# Shaping a minibinder against a CHC2-type zinc finger protein

Our target is a CHC2-type zinc finger domain-containing protein from Alphaproteobacteria, possibly just one domain of it: MRKKYSYKKDIFQKGRAILERNHSSILPRILPGGKVIGNEYVATNPNRADKHLGSFKFNLRTGKWCEFAEGIGGNDIISFYAYLSRKSQKEALLELLDIIGERI

Our starting binder has 94 residues: SSAEVERIIEMNDRFMRGEASAEDVVRAVTSASPSPAKRIALYDFLMSDEEEEEEEEGEVIEFSAEEAEEAARDLLQNGEARRFRSILEDARAQ

The predicted pose of the binder on its target:
């Protein structure tokens, strides 16, 4: 019985699918003060002292994101929120689902 | 700097006119300082429509100047010098 491996991968896959439909509503709640420019949510990085506008860009269509001052990025909103909140990706997943009132 | 990215744009325009090789463009990218080169790599990633293979947890990816070289080579080899120009314009505007 190897359901444990399948179950963990399954919750991240299911969670990403649910969250992808909600990028536009989630981004202003987890990172207020940004602007939508085209398909991107553009904001400062609150984890940095300089507060340079445009340090974060989140592609609302694909879920890819970049932090340009630090030279990093990720493929989904879960990694984005984990970085932003300094939490594990599992904790970030559960909090994001709670924000939109979903359970998996 | 924006001046370094402008020099890469100029070389890419020469490539599109048949006045330079793809390797001339790549060399211009590798000659840039790391900060503008990283911006190019980040914009190439951000603007990509390609889906990644899914992992259990998404990884935070650290970008370096070396990815900019690979992006330039791949885009020019695939006939996408105009797309590379768009990436460079975004990187310049930073």
């Amino acid at each position: 019985m190897r359901k444990k491996y399948s179950y963990k991968k399954d919750i991240f896959q299911k969670g990403r699918a649910i969250l992808e439909r909600n990028h536009s509503s989630i981004l202003p709640r987890i990172l207020p003060g940004g602007k939508v420019i085209g398909n991107e949510y553009v904001a400062t990085n609150p984890n940095r002292a300089d507060k340079h506008l445009g340090s974060f860009k989140f592609n609302l269509r694909t879920g890819k994101w970049c932090e340009f001052a630090e030279g990093i990025g990720g493929n989904d909103i879960i990694s984005f929120y984990a970085y932003l909140s300094r939490k594990s990706q599992k904790e970030a997943l559960l909090e994001l689902l709670d924000i939109i009132g979903e359970r998996i | 700097s924006s001046a370094e990215v402008e020099r890469i744009i100029e070389m890419n325009d020469r490539f599109m006119r048949g006045e330079a090789s793809a390797e001339d463009v790549v060399r211009a990218v590798t000659s840039a300082s790391p900060s503008p080169a990283k911006r190019i790599a980040l914009y190439d990633f951000l603007m990509s429509d390609e889906e990644e293979e899914e992992e259990e947890e998404g990884e935070v990816i650290e970008f370096s100047a070396e990815e900019a070289e690979e992006a330039a080579r791949d885009l020019l080899q695939n006939g996408e010098a105009r797309r590379f120009r768009s990436i460079l314009e975004d990187a310049r505007a930073q």

The binder's third helix lies across the target's strands, around K57, K64 and C66. An acidic loop then runs past the target's R61, R16 and Q89 and ends alongside its G71 to G73. From here on, target residues are marked as such, and all others are the binder's.

Every structure you will meet is a prediction, and every outcome is computed from such models, with nothing measured in a lab. Each trial pairs two mutations and is compared with the best design so far, the working design.

## Along the acidic loop

Trial 1 is E53D/I61R. E53 has no lasting contact, while I61 makes a backbone hydrogen bond with target G73. Predicted binding is stronger, and this becomes the working design. D53 stays free, R61 keeps the backbone bond, F45 reaches target G73 and F63 eases off target G71. These small shifts don't clearly explain the gain.

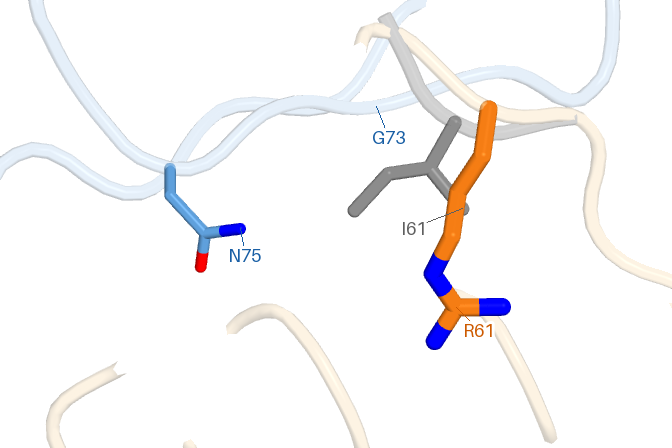
I61R near target G73 and N75, with the old side chain gray, the new one orange and target residues blue. Here and below, any dashes link polar atoms that lie close in one sampled model; the description keeps to bonds found in a majority of the models.

Trial 2 tries E59Y/F63N. E59 only grazes the target, but F63 rests on target I72 and bonds through its backbone to target G71. The predicted effect is strongly negative. The model can no longer place the binder with confidence. Losing a hydrophobic ring may be the cause, though we cannot clear the tyrosine.

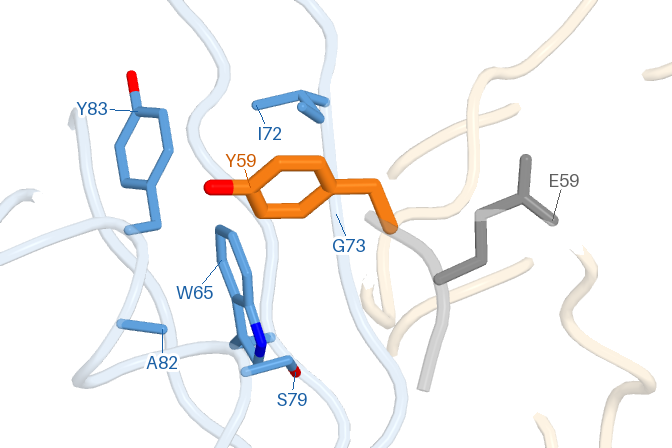
E59Y with target W65, I72, G73 and S79.

In trial 3, E56W/V60N, we replace a glutamate that touches target K9 and R16, and a valine nestled against target W65 and I72. We get a weaker predicted binder. W56 finds no steady partner, and N60 keeps target W65 but loses I72. A polar amide probably suits that greasy patch less well than valine.

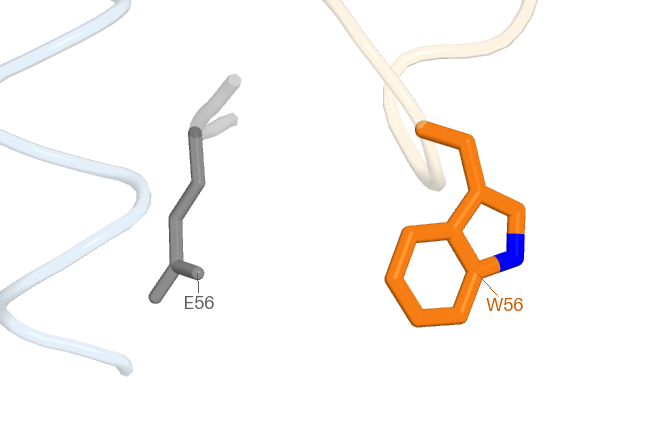
E56W, with the old binder laid onto the new pose and no target residue close enough to draw.

Trial 4 is E57A/E62V. E57 forms a salt bridge with target K8 and lies against target F12 and Q89; E62 brushes target G71 and I72. Predicted binding is essentially unchanged. Both replacements make only glancing contact, while E52 picks up a salt bridge to target K64. Either E57's contacts matter little, or that bridge compensates.

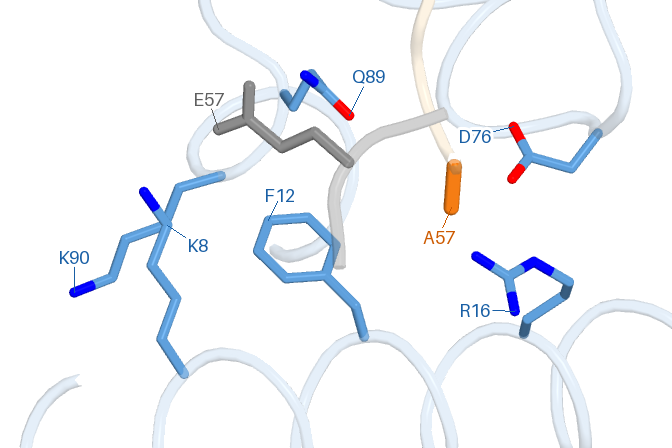
E57A with target K8, F12, R16 and Q89.

Trial 5, E52K/E57D, shortens that same glutamate and reverses the charge of E52, which leans on target N75. Again the predicted effect is neutral. K52 gains a salt bridge to target E20 and hydrogen bonds to the backbone of target T62 and N75, but D57 gives up the bridge to target K8. Gains and losses may cancel, and we keep the design from trial 1.

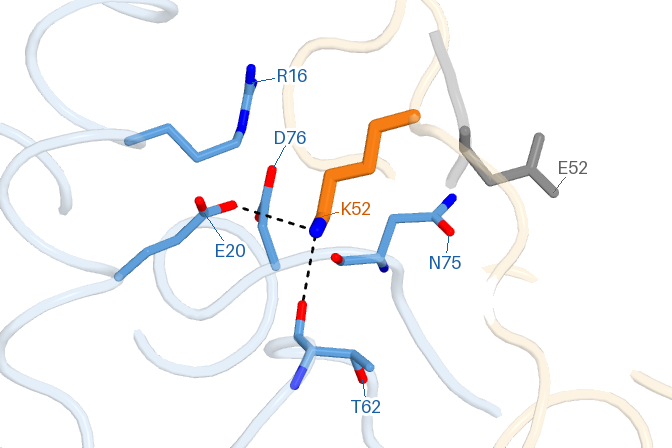
E52K with target E20, T62, N75 and D76.

## The helix and the loop beside it

Trial 6 brings F45V/E56W. The ring of F45 spreads over target K64, C66 and G73 to N75, and E56 touches target K9 and R16. This variant is expected to be a much weaker binder. It has no reliable placement. Since W56 still allowed one in trial 3, suspicion falls on valine, probably too small to cover that surface.

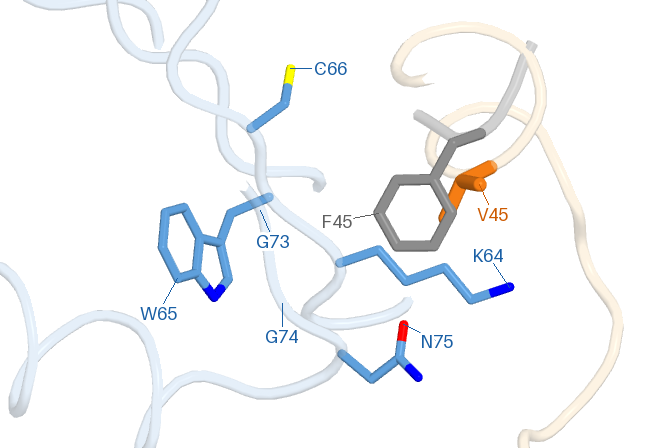
F45V with target K64, C66, G74 and N75.

For trial 7, L46Y/E57F, recall E57's bridge to target K8. L46 sits among target K57, W65, C66 and F68, its backbone bonded to target N59. Predicted binding is far weaker. Y46 hydrogen-bonds to target E40 but loses target F68 and the N59 bond, and F45 slips off target C66. F57 moves over to target R16, N75 and D76. The larger tyrosine may be unseating the helix.

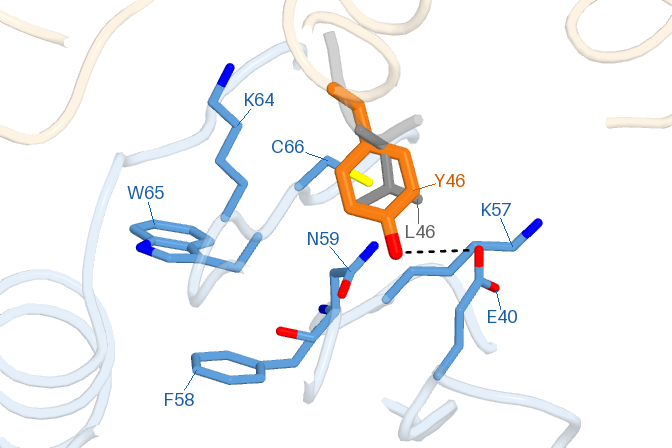
L46Y with target E40, K57, N59 and W65.

Trial 8, E50P/F63D, alters a residue whose backbone bonds to target K64, along with the ring on target I72. The predicted effect is sharply negative. No dependable complex emerges. Proline restricts the backbone and lacks an amide hydrogen, and aspartate puts charge beside a hydrophobic residue, so either could be responsible.

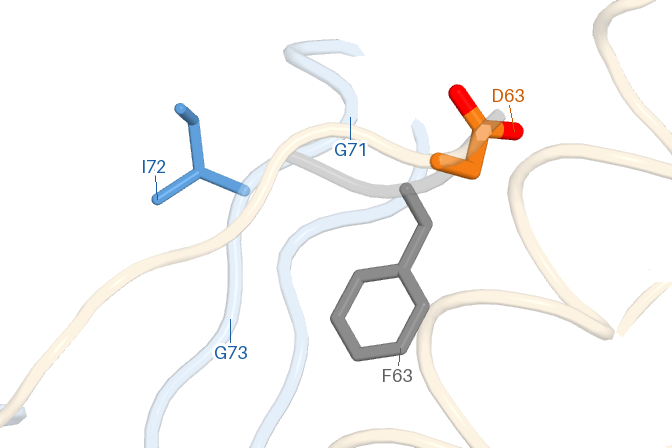
F63D with target G71, I72 and G73.

Trial 9 is E55K/F63W. E55 has a salt bridge to target K9, and F63 still lies on target I72. Here predicted binding is weaker. K55 trades the bridge for a backbone bond to target R16. W63 keeps the backbone bond to target G71 and covers target I72 and G73, but V60 loses its hold on target I72. The charge reversal or crowding by the bigger ring could explain it.

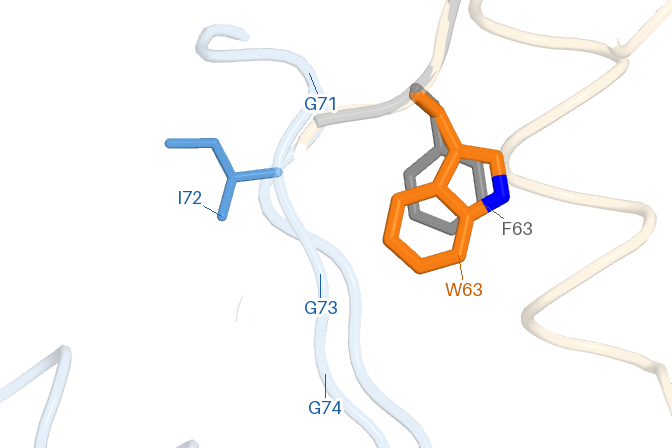
F63W with target G71 to G74.

Trial 10, L46Y/E56R, revisits the leucine on the target's strands and the glutamate by target K9. We again expect a far weaker binder. Y46 repeats its contacts from trial 7, F45 again leaves target C66, and R56 merely skims target N75. The same rearrangement with a different partner mutation points to tyrosine, despite its new hydrogen bond.

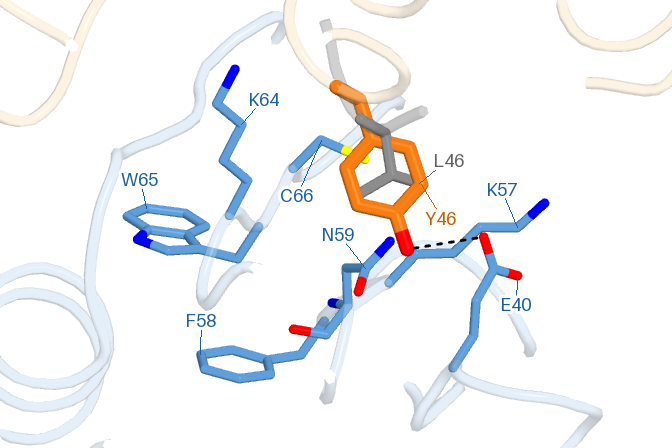
L46Y with target E40, K57, K64 and C66.

In trial 11, S48Y/E62S, we change a serine that hydrogen-bonds to target K64, plus the lightly engaged E62. Predicted binding is much weaker. Y48 bonds to that lysine only through its backbone, and E56 loses target K9 and R16. S62 remains peripheral, and valine there passed without net cost, so the lost serine hydroxyl is the likelier cause.

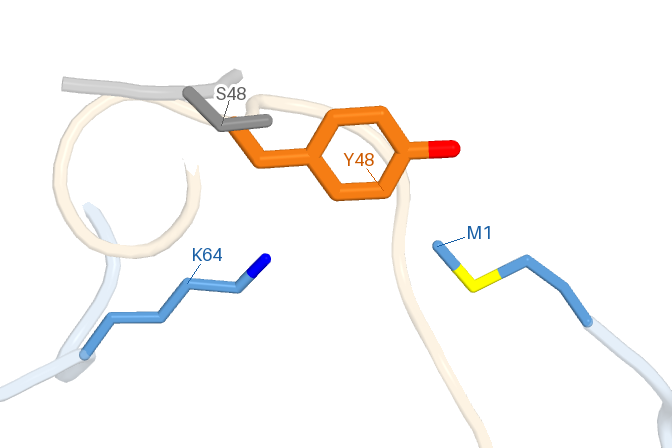
S48Y with target M1 and K64.

## Around target K57, K64 and F68

Trial 12 is Y43V/F63G. Y43 hydrogen-bonds to target K57 and lies against target F68, while F63 covers target I72. The predicted effect is negative. V43 retains only target F68. G63 keeps the backbone bond to target G71, and L42 moves onto target I72, perhaps partly replacing the ring. So a complex can form without F63, though apparently with poorer packing.

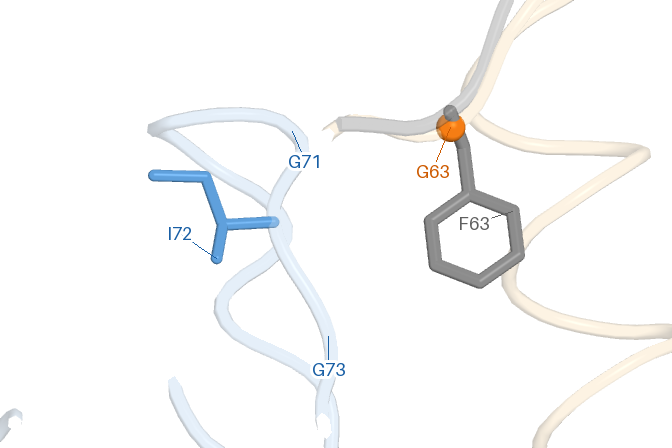
F63G with target G71, I72 and G73.

Trial 13, L42G/Y43R, changes that tyrosine again, together with a leucine resting on target C66, F68 and G71. This is expected to be a stronger binder, and it becomes the working design. R43 forms a salt bridge with target E40 and stays on target F68, despite the nearby positive charge of target K57. G42 makes little contact, while F63 now reaches target C66 and L46 shifts toward target E40 and K64. The bridge may help, as may the room left for F63; we cannot separate them.

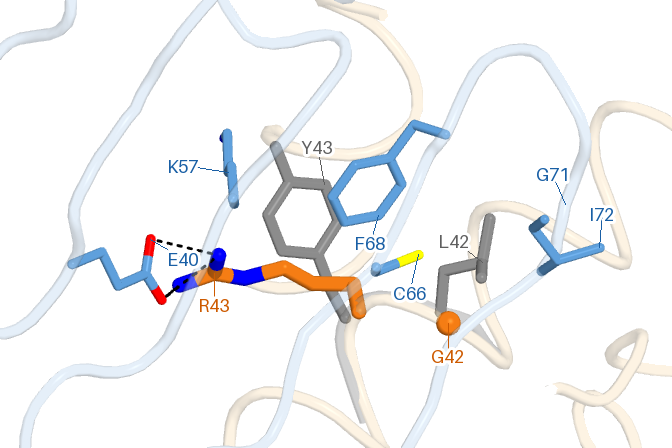
L42G/Y43R with target E40, K57, C66 and F68.

Trial 14 tests F45L/E57P. F45 now covers target K64, G74 and N75, and E57 still touches target K8, F12 and Q89. Predicted binding comes out far weaker. L45 keeps only target K64, P57 only target F12, and S48 loses its backbone bond to that lysine. Leucine seems a poor substitute for a flat ring, though proline may also distort the loop.

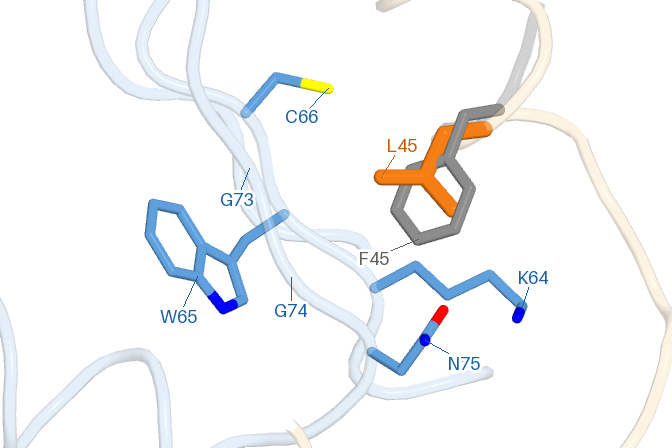
F45L with target K64, G74 and N75.

Trial 15, R43A/S48P, replaces the arginine paired with target E40 and the serine bonded to target K64. The predicted effect is large and negative. A43 hardly reaches target F68, and neither P48 nor E50 bonds to target K64. Polar anchoring is lost in both places, so both mutations plausibly contribute.

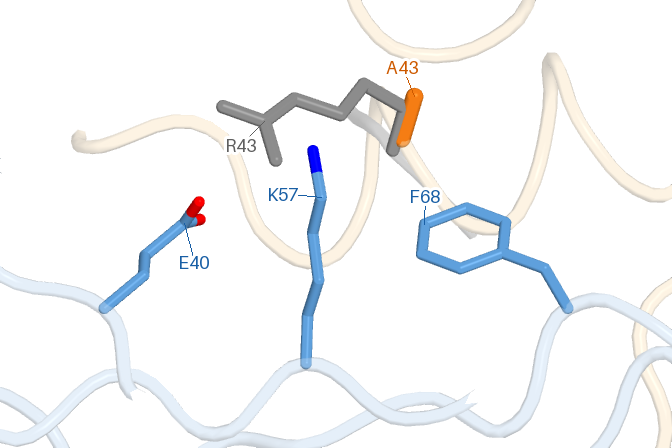
R43A with target E40, K57 and F68.

Trial 16 is S48W/D49N: the same serine, and its neighbor, which has a salt bridge to target R61. We expect a much weaker binder. Both new residues make only faint contact. Tryptophan cannot stand in for the small hydroxyl, and neutral asparagine cannot form a salt bridge, which together probably loosens the start of the loop.

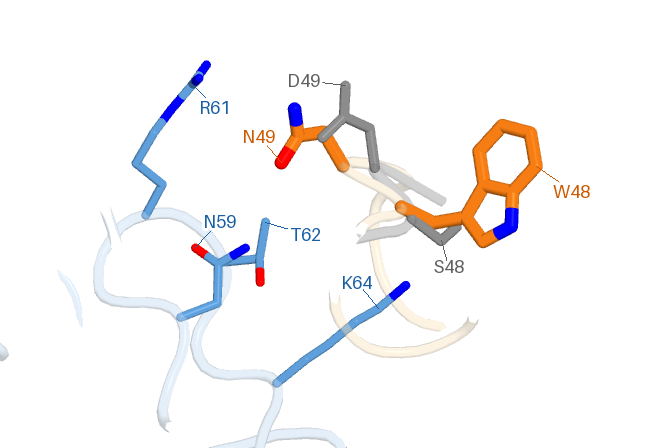
S48W/D49N with target N59, R61, T62 and K64.

## Contacts from target N75 to R61

In trial 17, E52L/F63L, E52 starts against target N75, and F63 against target C66 and G71 to G73. Predicted binding is far weaker. The binder's position becomes uncertain. Hydrophobicity alone may not suffice at 63, but glycine there kept a complex in an earlier background, so size offers no simple rule and L52 may share the blame.

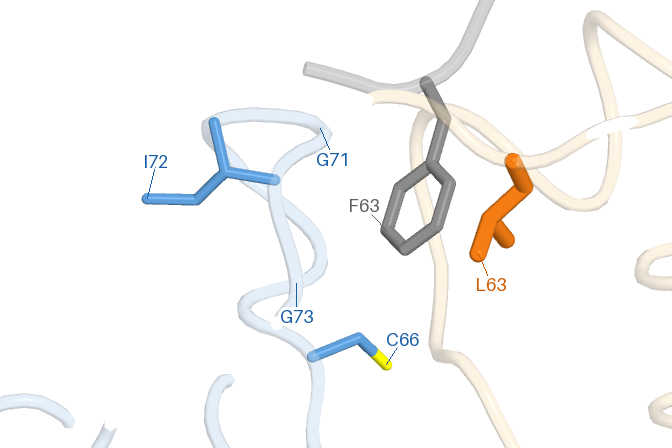
F63L with target C66, G71, I72 and G73.

Trial 18, F45D/A93L, changes the ring over target K64, G74 and N75, and an alanine that just brushes target H52. The predicted effect is heavily negative. The model settles on no convincing arrangement. Since A93 is peripheral, the lost ring is the likelier reason, as with valine and leucine at 45.

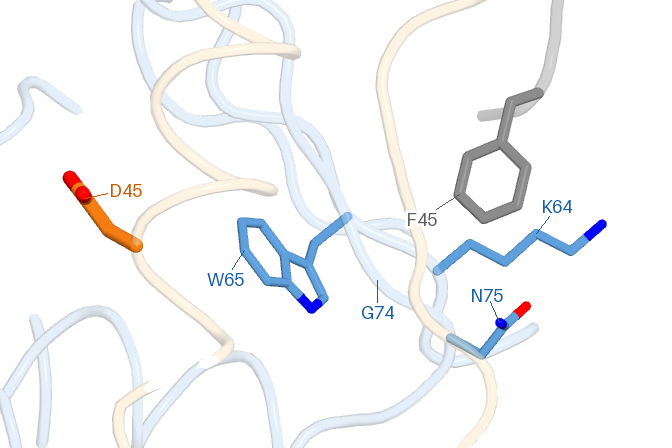
F45D, laid onto the earlier design's pose, with target K64, W65, G74 and N75.

Trial 19 is D49E/E56G. D49 pairs with target R61, and E56 lies against target K9. Predicted binding is stronger, and we carry both mutations forward. E49 preserves the salt bridge, G56 makes a backbone bond to target R16, and E55 settles against target Q13, while E52 leaves target N75. Glutamate's longer reach or glycine's flexibility may help the loop fit.

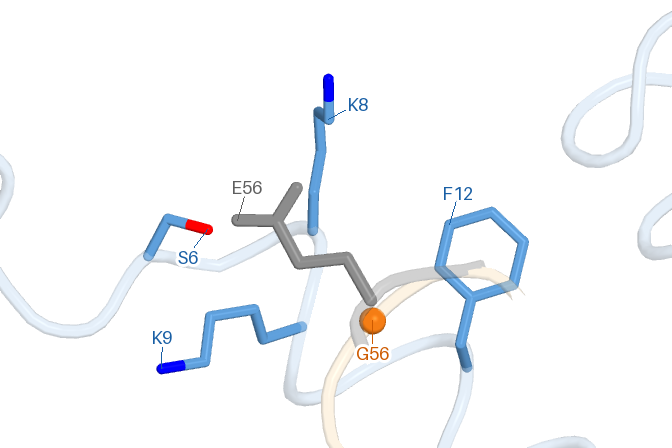
E56G with target S6, K8, K9 and F12.

## What this target wants

The best design comes from trial 19 and carries L42G/Y43R/D49E/E53D/E56G/I61R: SSAEVERIIEMNDRFMRGEASAEDVVRAVTSASPSPAKRIAGRDFLMSEEEEDEEGEGEVREFSAEEAEEAARDLLQNGEARRFRSILEDARAQ

Its modelled interface is confident, and its predicted binding is far stronger than that of the start.

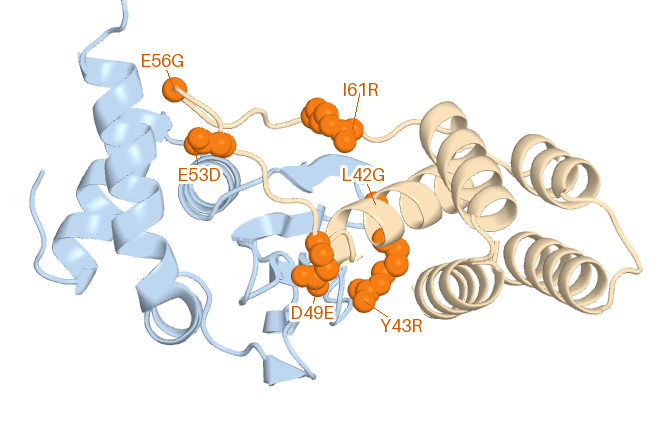
The final complex, target pale blue and binder pale orange, with changed side chains as orange spheres.

Because mutations come in pairs, each preference is an inference. On the helix, the predictions favor phenylalanine at 45 over target K64, G74 and N75, and leucine at 46 against target K57, W65 and F68. They also favor arginine at 43, facing target E40, in company with glycine at 42.

In the loop, they favor serine at 48 to hydrogen-bond with target K64, an acid at 49 for target R61, and glycine at 56. Farther on, they favor valine at 60 against target W65 and phenylalanine at 63 against target I72, with the backbone of 61 and 63 pairing with target G73 and G71.

The predictions argue against replacing either phenylalanine, putting tyrosine at 46, or placing bulky residues at 48 or 56. Every variant that introduces a proline, at 48, 50 or 57, also fares poorly. Positions 52, 57 and 62 tolerate some changes, but none of those brings a predicted gain.